Side-chain swaps in a nanobody against 4a-hydroxytetrahydrobiopterin dehydratase

The target is 4a-hydroxytetrahydrobiopterin dehydratase from Limnobacter.

Target sequence: MKTPRPPSDWEGEKCRHITAKDQWSLSEIQAQLALFDGWSVQTSAQEGKALSLWRSWQPGQFGAVKAMVDCTCQLADQEDHHPEVTFSYGAIEVHWSTHSAGGISDNDWICAAKLDRLFKGLNSVET

Starting nanobody, numbered sequentially along the chain: QVQLAETGGGLVQPGGARTLSCAASESIGFIQKMGWYRQAPGKPRELVAEIIGGDYTRYGDSLKGRFTISRDNAANTVNLQMNNLAPEDTALYYCNAFSLTRLGVGDYWGQGTQVTVSS

Predicted complex (target, then binder):
Amino acid sequence: MKTPRPPSDWEGEKCRHITAKDQWSLSEIQAQLALFDGWSVQTSAQEGKALSLWRSWQPGQFGAVKAMVDCTCQLADQEDHHPEVTFSYGAIEVHWSTHSAGGISDNDWICAAKLDRLFKGLNSVET
Amino acid sequence: QVQLAETGGGLVQPGGARTLSCAASESIGFIQKMGWYRQAPGKPRELVAEIIGGDYTRYGDSLKGRFTISRDNAANTVNLQMNNLAPEDTALYYCNAFSLTRLGVGDYWGQGTQVTVSS
């Protein structure tokens, strides 16, 4: 069983090769989510299977949304792990999942933690 | 690791203009946010201007219209054009960068360059 770790621990890791044995169970995900404020797990309605980790932000201006989308893309390319991104004039939503795991892996937590830190740095005291 | 070097400070007369430049040791195209802060004696450091991504800019509340931040990709610098300078603009001006690193994210500061506005 995987032990919950704070986002700061995940920020120091790099995404790696993932196989099906690396999949997180829903109970493990729920325990880990307690340390990831603002993030949720998307589950399949039929099986209750974890499909993605997701979070949304509402900076309220398209210029800021575009900057956040661009930064998300840069993180994804750096980690070689890519999310699904949905955005509008004032909002951005990001989903992390790992196809080779069939669900959620360490890579999804690494990228969620790094994205949180990245976006916090963009929208700190000056936003 | 990103290293930042400020240039362009010095003594200037009231009403004058000055351009500060910040050179980065990494390509600025891969730095997520760069900006300028200033600190006058006895005051907290405050935001002057910042640029996020390619072209999203924000300015300190009282500085918009007199100061302009821009990227110069050819010189690999982020520049602050300051116009109509007043004694209140006297401060140590710091370049700041926020970027992804191999280990996560990093927040980097230059040593600062002094701008002194006096008659």

All structures and binding outcomes here are predicted rather than measured.

The first step makes G54A/Y56F in the binder's CDR2. Gly54 has no persistent partner, while Tyr56 hydrogen-bonds to target Gln61 and rests on Gly63 and Ala64. Predicted affinity rises sharply, and the variant becomes the baseline. Phe56 covers the same three residues without the hydrogen bond, and Ala54 remains free. Binder Lys33 and Tyr37 gain bonds to the target backbone at Asn123 and Val125. A nonpolar ring plausibly suits the small helix residues beneath it, although Ala54 may contribute by stiffening the loop.

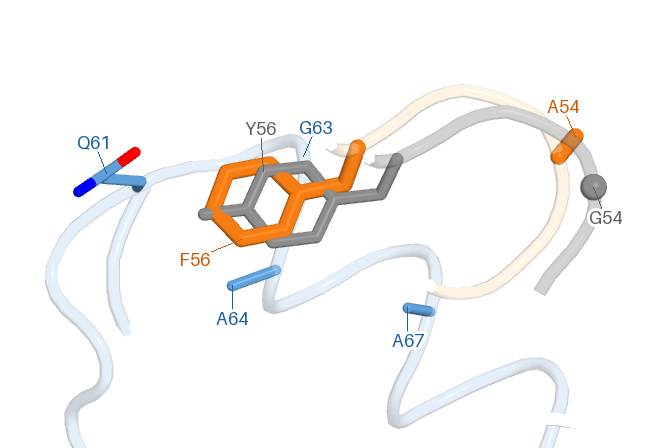
Y56F and G54A near target Gln61, Gly63, Ala64 and Ala67, with old side chains gray, new ones orange and target residues blue. In every panel, a dashed line is a polar contact in that particular model; a bond that most other predictions lack is treated as absent in the text.

D55Q/N96D alters CDR2 Asp55, which grazes target Lys66, and CDR3 Asn96, which grazes target Val125. The pair is computed to be strongly unfavorable, and no reliable complex emerges. Such light contacts explain little, though moving a negative charge from beside a lysine to beside a valine may be costly.

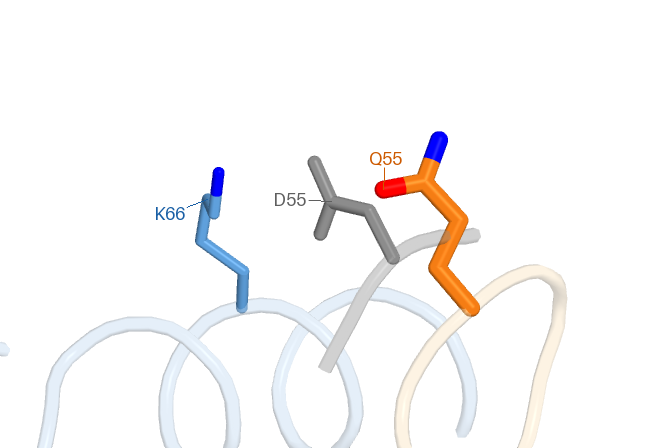
D55Q beside target Lys66.

F56E/L100G replaces the ring over target Gln61, Gly63 and Ala64, along with the CDR3 leucine lying against target Gln74, Leu75 and Leu118. The variant ranks far worse and cannot be placed with confidence. Two nonpolar contacts are probably lost together, since glutamate is charged and glycine has no side chain.

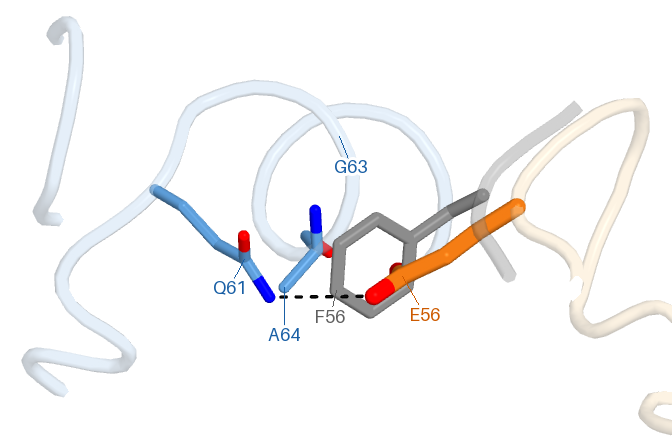
F56E with target Gln61, Gly63 and Ala64.

In Q32T/F56Y, the same ring regains its hydroxyl, and threonine replaces CDR1 Gln32, which contacts target Cys71 and hydrogen-bonds to Gln74. This underperforms badly in silico. Thr32 keeps only Cys71, Tyr56 sits over the same residues without bonding to Gln61, and the links to target Asn123 and Val125 disappear. An unpaired hydroxyl or the branched threonine could be responsible.

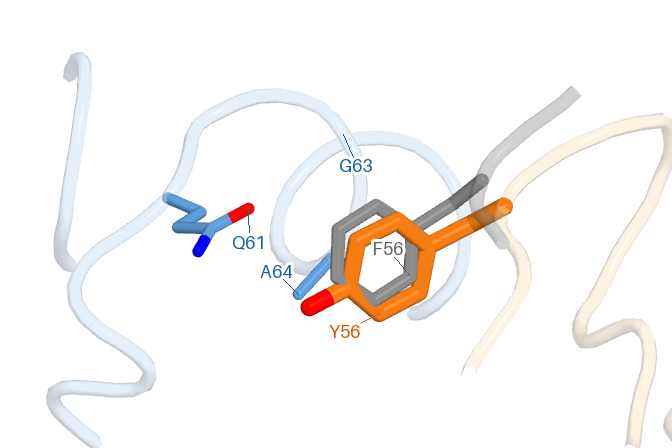
F56Y with target Gln61, Gly63 and Ala64.

Q32K/T101S changes that glutamine again, together with CDR3 Thr101, whose backbone bonds to target Gln78. Predicted affinity falls steeply, leaving no dependable binding mode. Serine could make the same backbone bond, so suspicion leans toward a charged lysine beside target Cys71, though the swaps are not separated.

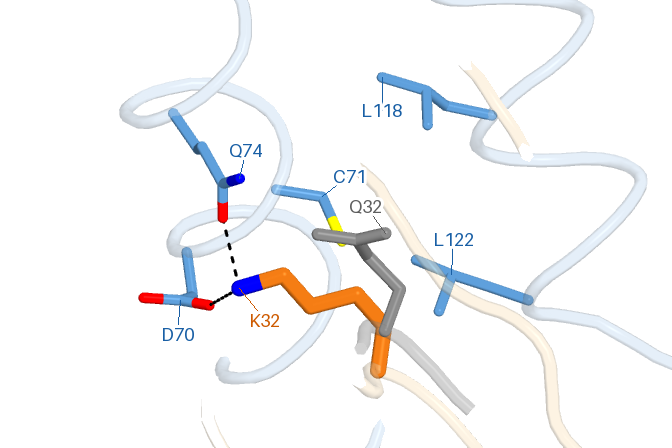
Q32K among target Asp70, Cys71, Gln74, Leu118 and Leu122.

The step F30R/G53A concerns a CDR1 and a CDR2 residue, neither in regular contact with the target. It ranks better and is carried forward. Ala53 now lies against target Ala67 and Asp70, and Arg30 brushes Gln74, although some contacts with the target's C-terminal tail are lost. The added methyl group probably fills a small gap against the helix, and shedding an unused phenylalanine may also help.

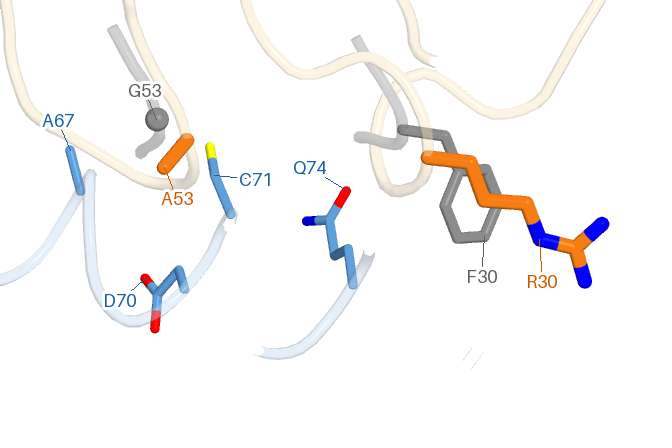
G53A and F30R near target Ala67, Asp70, Cys71 and Gln74.

I52V/T57K shortens CDR2 Ile52, which touches target Ala67 and Leu122, and puts a charge in place of the unengaged Thr57. The result is computed to be unfavorable. Val52 keeps both partners and Lys57 finds none, but the nanobody shifts, pulling its Phe98 off target Gly121 and Leu122. New contacts form elsewhere, so the cause is unclear.

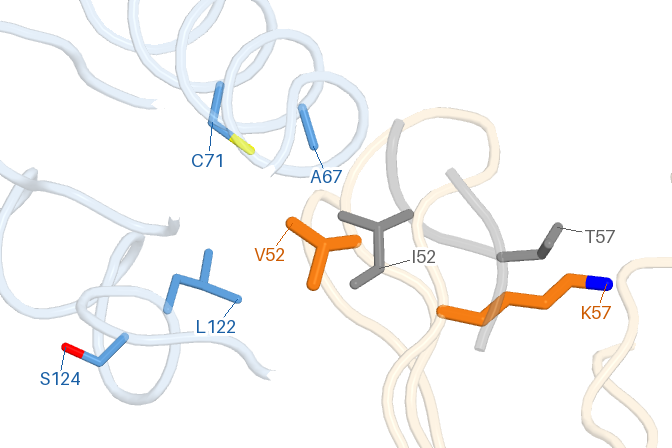
I52V and T57K with target Ala67, Cys71, Leu122 and Ser124.

With D55K/V105D, the now unengaged Asp55 reverses its charge, and CDR3 Val105, which leans on target Arg117, becomes acidic. The design ranks much worse, with no trustworthy placement. Aspartate might seem a natural partner for arginine, but this contact may depend on the nonpolar stem of Arg117, and target Glu11 is nearby. Lys55 could also be at fault.

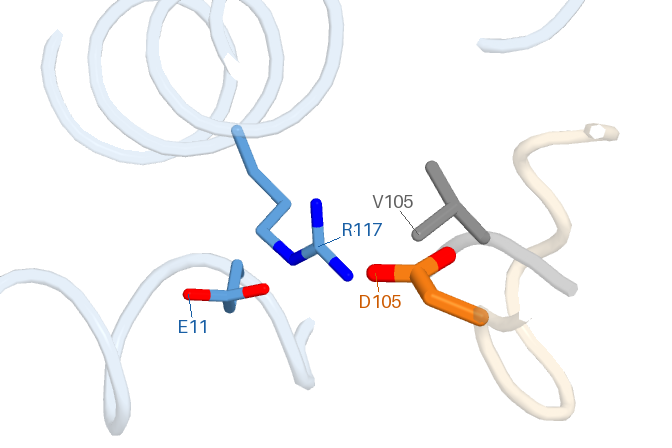
V105D laid onto the baseline pose, with target Glu11 and Arg117.

Q32T/F98L/L103V shrinks three binder residues. Gln32 contacts target Cys71, Gln74 and Leu118, CDR3 Phe98 spans Leu118, Gly121 and Leu122, and Leu103 meets Gly12. A large drop in predicted affinity follows. In a shifted pose, Thr32 loses Gln74, Leu98 retains only Leu118, and Val103 merely skims Glu11 to Glu13. Thinner coverage of the target's nonpolar surface is a likely cause.

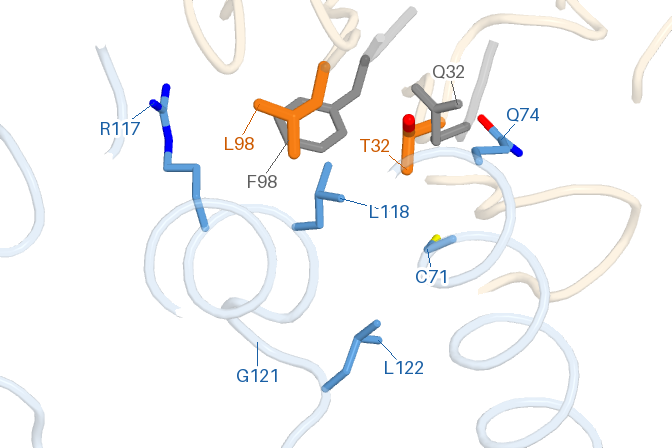
Q32T and F98L with target Cys71, Gln74, Arg117, Leu118, Gly121 and Leu122.

I52V/L100Q trims the isoleucine against target Ala67 and Leu122 and puts an amide in place of the leucine against Gln74, Leu75 and Leu118. It underperforms heavily in silico and yields no convincing complex. Valine at 52 has already proved compatible with a modelled interface, so a polar group between the target's leucines is the likelier problem.

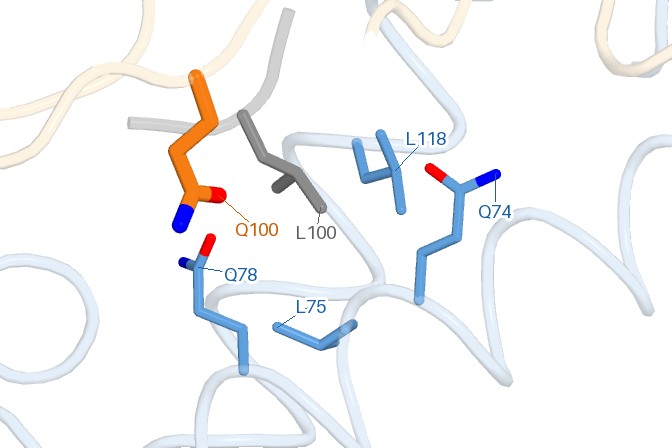
L100Q laid onto the baseline pose, with target Gln74, Leu75, Gln78 and Leu118.

F98W/L100R/G104D enlarges the two CDR3 residues that share target Leu118 and adds an acid at Gly104, which grazes target Glu11. The combination is computed to be highly unfavorable, and its position on the target is unresolved. Tryptophan may crowd the site, arginine may be repelled by target Lys114 and Arg117, and aspartate by Glu11.

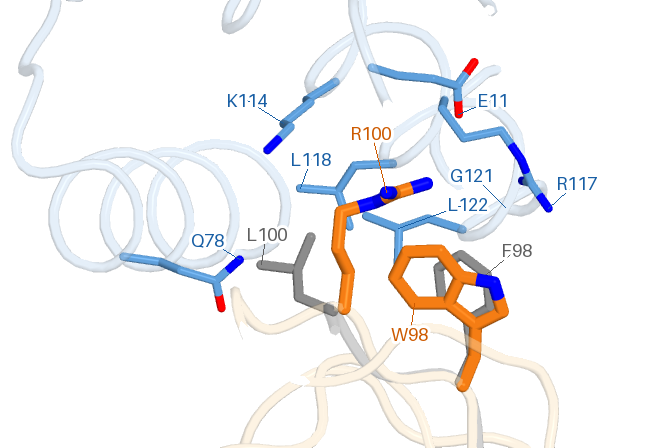
L100R and F98W laid onto the baseline pose, with target Glu11, Gln78, Lys114, Arg117, Leu118, Gly121 and Leu122.

R30Y/F56D/V105I changes the arginine brushing target Gln74, the ring over Gln61, Gly63 and Ala64, and the valine on Arg117. Predicted affinity falls a long way. Tyr30 still only brushes Gln74, and Ile105 extends to Lys114 and Leu118, but Asp56 scarcely reaches its patch and binder Ala53 leaves target Ala67. Losing the ring probably outweighs the gains, consistent with the earlier glutamate variant.

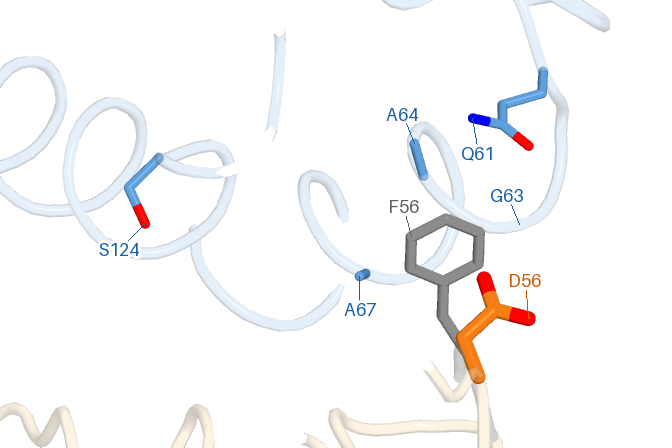
F56D with target Gln61, Gly63, Ala64, Ala67 and Ser124.

Q32N/I52V/L100V removes one carbon from a residue in each CDR: the glutamine bonded to target Gln74, the isoleucine on Ala67 and Leu122, and the leucine on Gln74, Leu75 and Leu118. The variant outperforms the baseline in silico and replaces it. Asn32 keeps Cys71 and Leu118 without the hydrogen bond, and Val52 keeps both partners. The pose shifts, setting Val100 against Lys114, Arg117 and Leu118, while binder Arg102 reaches target Lys14 and the Cys15 backbone. Smaller side chains of unchanged character may let the loops reseat, but no single swap can be credited.

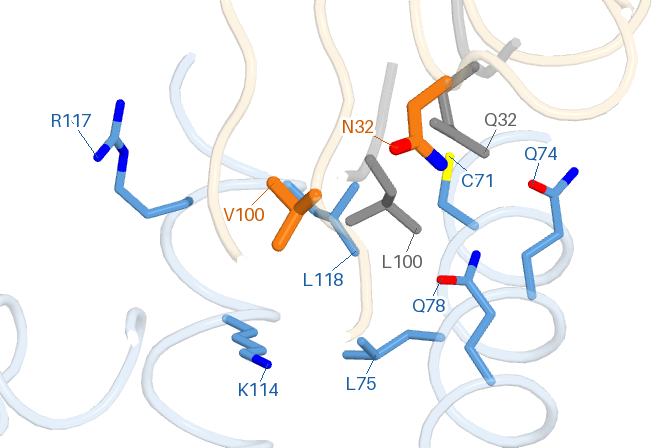
L100V and Q32N with target Cys71, Gln74, Leu75, Gln78, Lys114, Arg117 and Leu118.

V100Y/T101Y introduces rings at that valine and at Thr101, which rests on target Gln78 and bonds through its backbone to Lys114. The pair ranks far worse. Tyr100 keeps the valine's partners and adds Leu75 and a hydrogen bond to Glu11, but Tyr101 hardly meets Gln78, and binder Arg102 loses target Lys14 and Cys15 as the pose moves. The extra bulk seems to displace the loop.

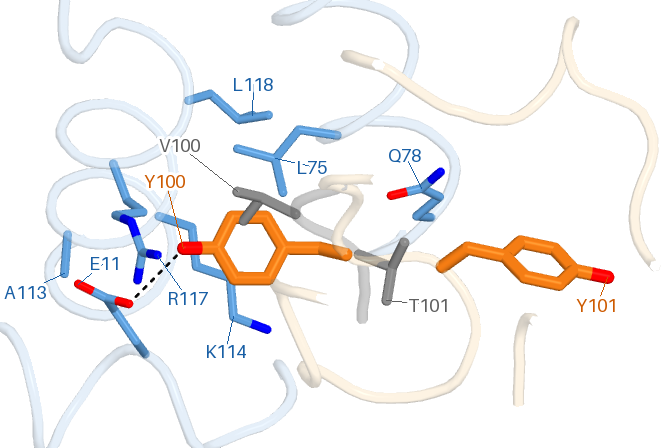
V100Y and T101Y with target Glu11, Leu75, Gln78, Ala113, Lys114, Arg117 and Leu118.

G29D/K33I/V105P alters CDR1 Gly29, whose backbone bonds to target Gln74, Lys33, which skims target Lys120, and Val105 on target Arg117. This is computed to be very unfavorable, with no well-defined complex. Replacing a glycine and introducing a proline both restrict the backbone, so distorted loops are one possible explanation.

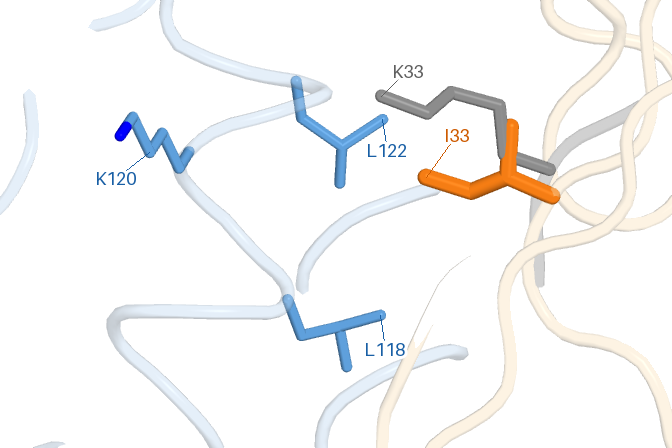
K33I with target Leu118, Lys120 and Leu122.

V100W/R102Q replaces the valine on target Lys114, Arg117 and Leu118, and the CDR3 arginine that forms a salt bridge with target Glu79, hydrogen-bonds to the Cys15 backbone and lies along Lys14 and Gln78. Predicted affinity drops markedly, and the nanobody finds no settled position. Tryptophan is probably too large, and glutamine cannot supply the salt bridge.

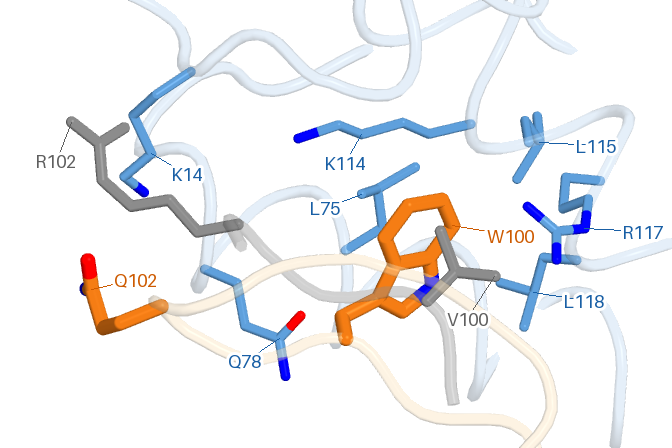
V100W and R102Q with target Lys14, Leu75, Gln78, Lys114, Leu115, Arg117 and Leu118.

R58K/R102E changes the same arginine and CDR2 Arg58, which bonds to the backbone of target Gly121. The variant underperforms by a wide margin in silico, without a credible pose. Glutamate would face the like charge of target Glu79, which makes it the likelier culprit, though lysine may not reproduce the bond made by Arg58.

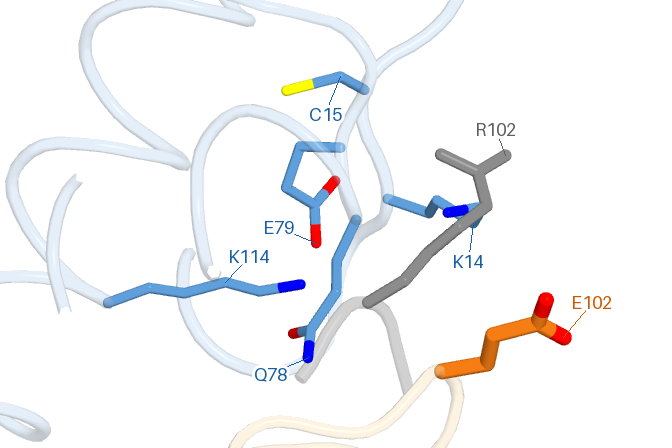
R102E with target Lys14, Cys15, Gln78, Glu79 and Lys114.

The best design overall carries F30R/Q32N/I52V/G53A/G54A/Y56F/L100V. It ranks far better than the start, and its interface is predicted with confidence.

Final sequence: QVQLAETGGGLVQPGGARTLSCAASESIGRINKMGWYRQAPGKPRELVAEIVAADFTRYGDSLKGRFTISRDNAANTVNLQMNNLAPEDTALYYCNAFSVTRLGVGDYWGQGTQVTVSS

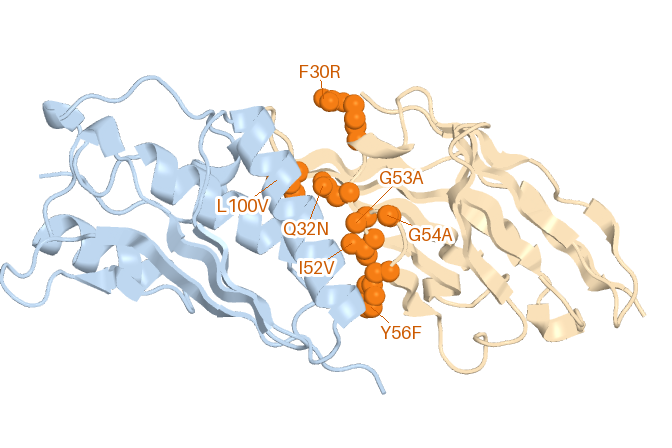
The whole final complex, with the target pale blue, the binder pale orange and side chains that differ from the start as orange spheres.

The predictions favor a binder that covers this target's helices with closely fitted, mostly nonpolar side chains. In CDR2, that means phenylalanine at 56 over target Gln61, Gly63, Ala64 and Ala67, alanine at 53, and an aliphatic residue at 52 against Ala67 and Leu122. Around target Lys114, Arg117 and Leu118, they favor valine or leucine at binder position 100, flanked by Phe98 and Val105, with an amide side chain at 32 beside target Cys71. The polar anchors are binder Arg102, paired with target Glu79 and the Cys15 backbone, binder Arg58 on the target's Gly121 backbone, and backbone bonds from binder Gly29 and Thr101 to target Gln74 and Lys114.

Because every swap was tested alongside others, the cautions are inferences. The predictions disfavor acids at binder position 56, threonine or lysine at 32, glycine or polar or aromatic residues at 100, aspartate or proline at 105, and any loss of the positive charge at 102.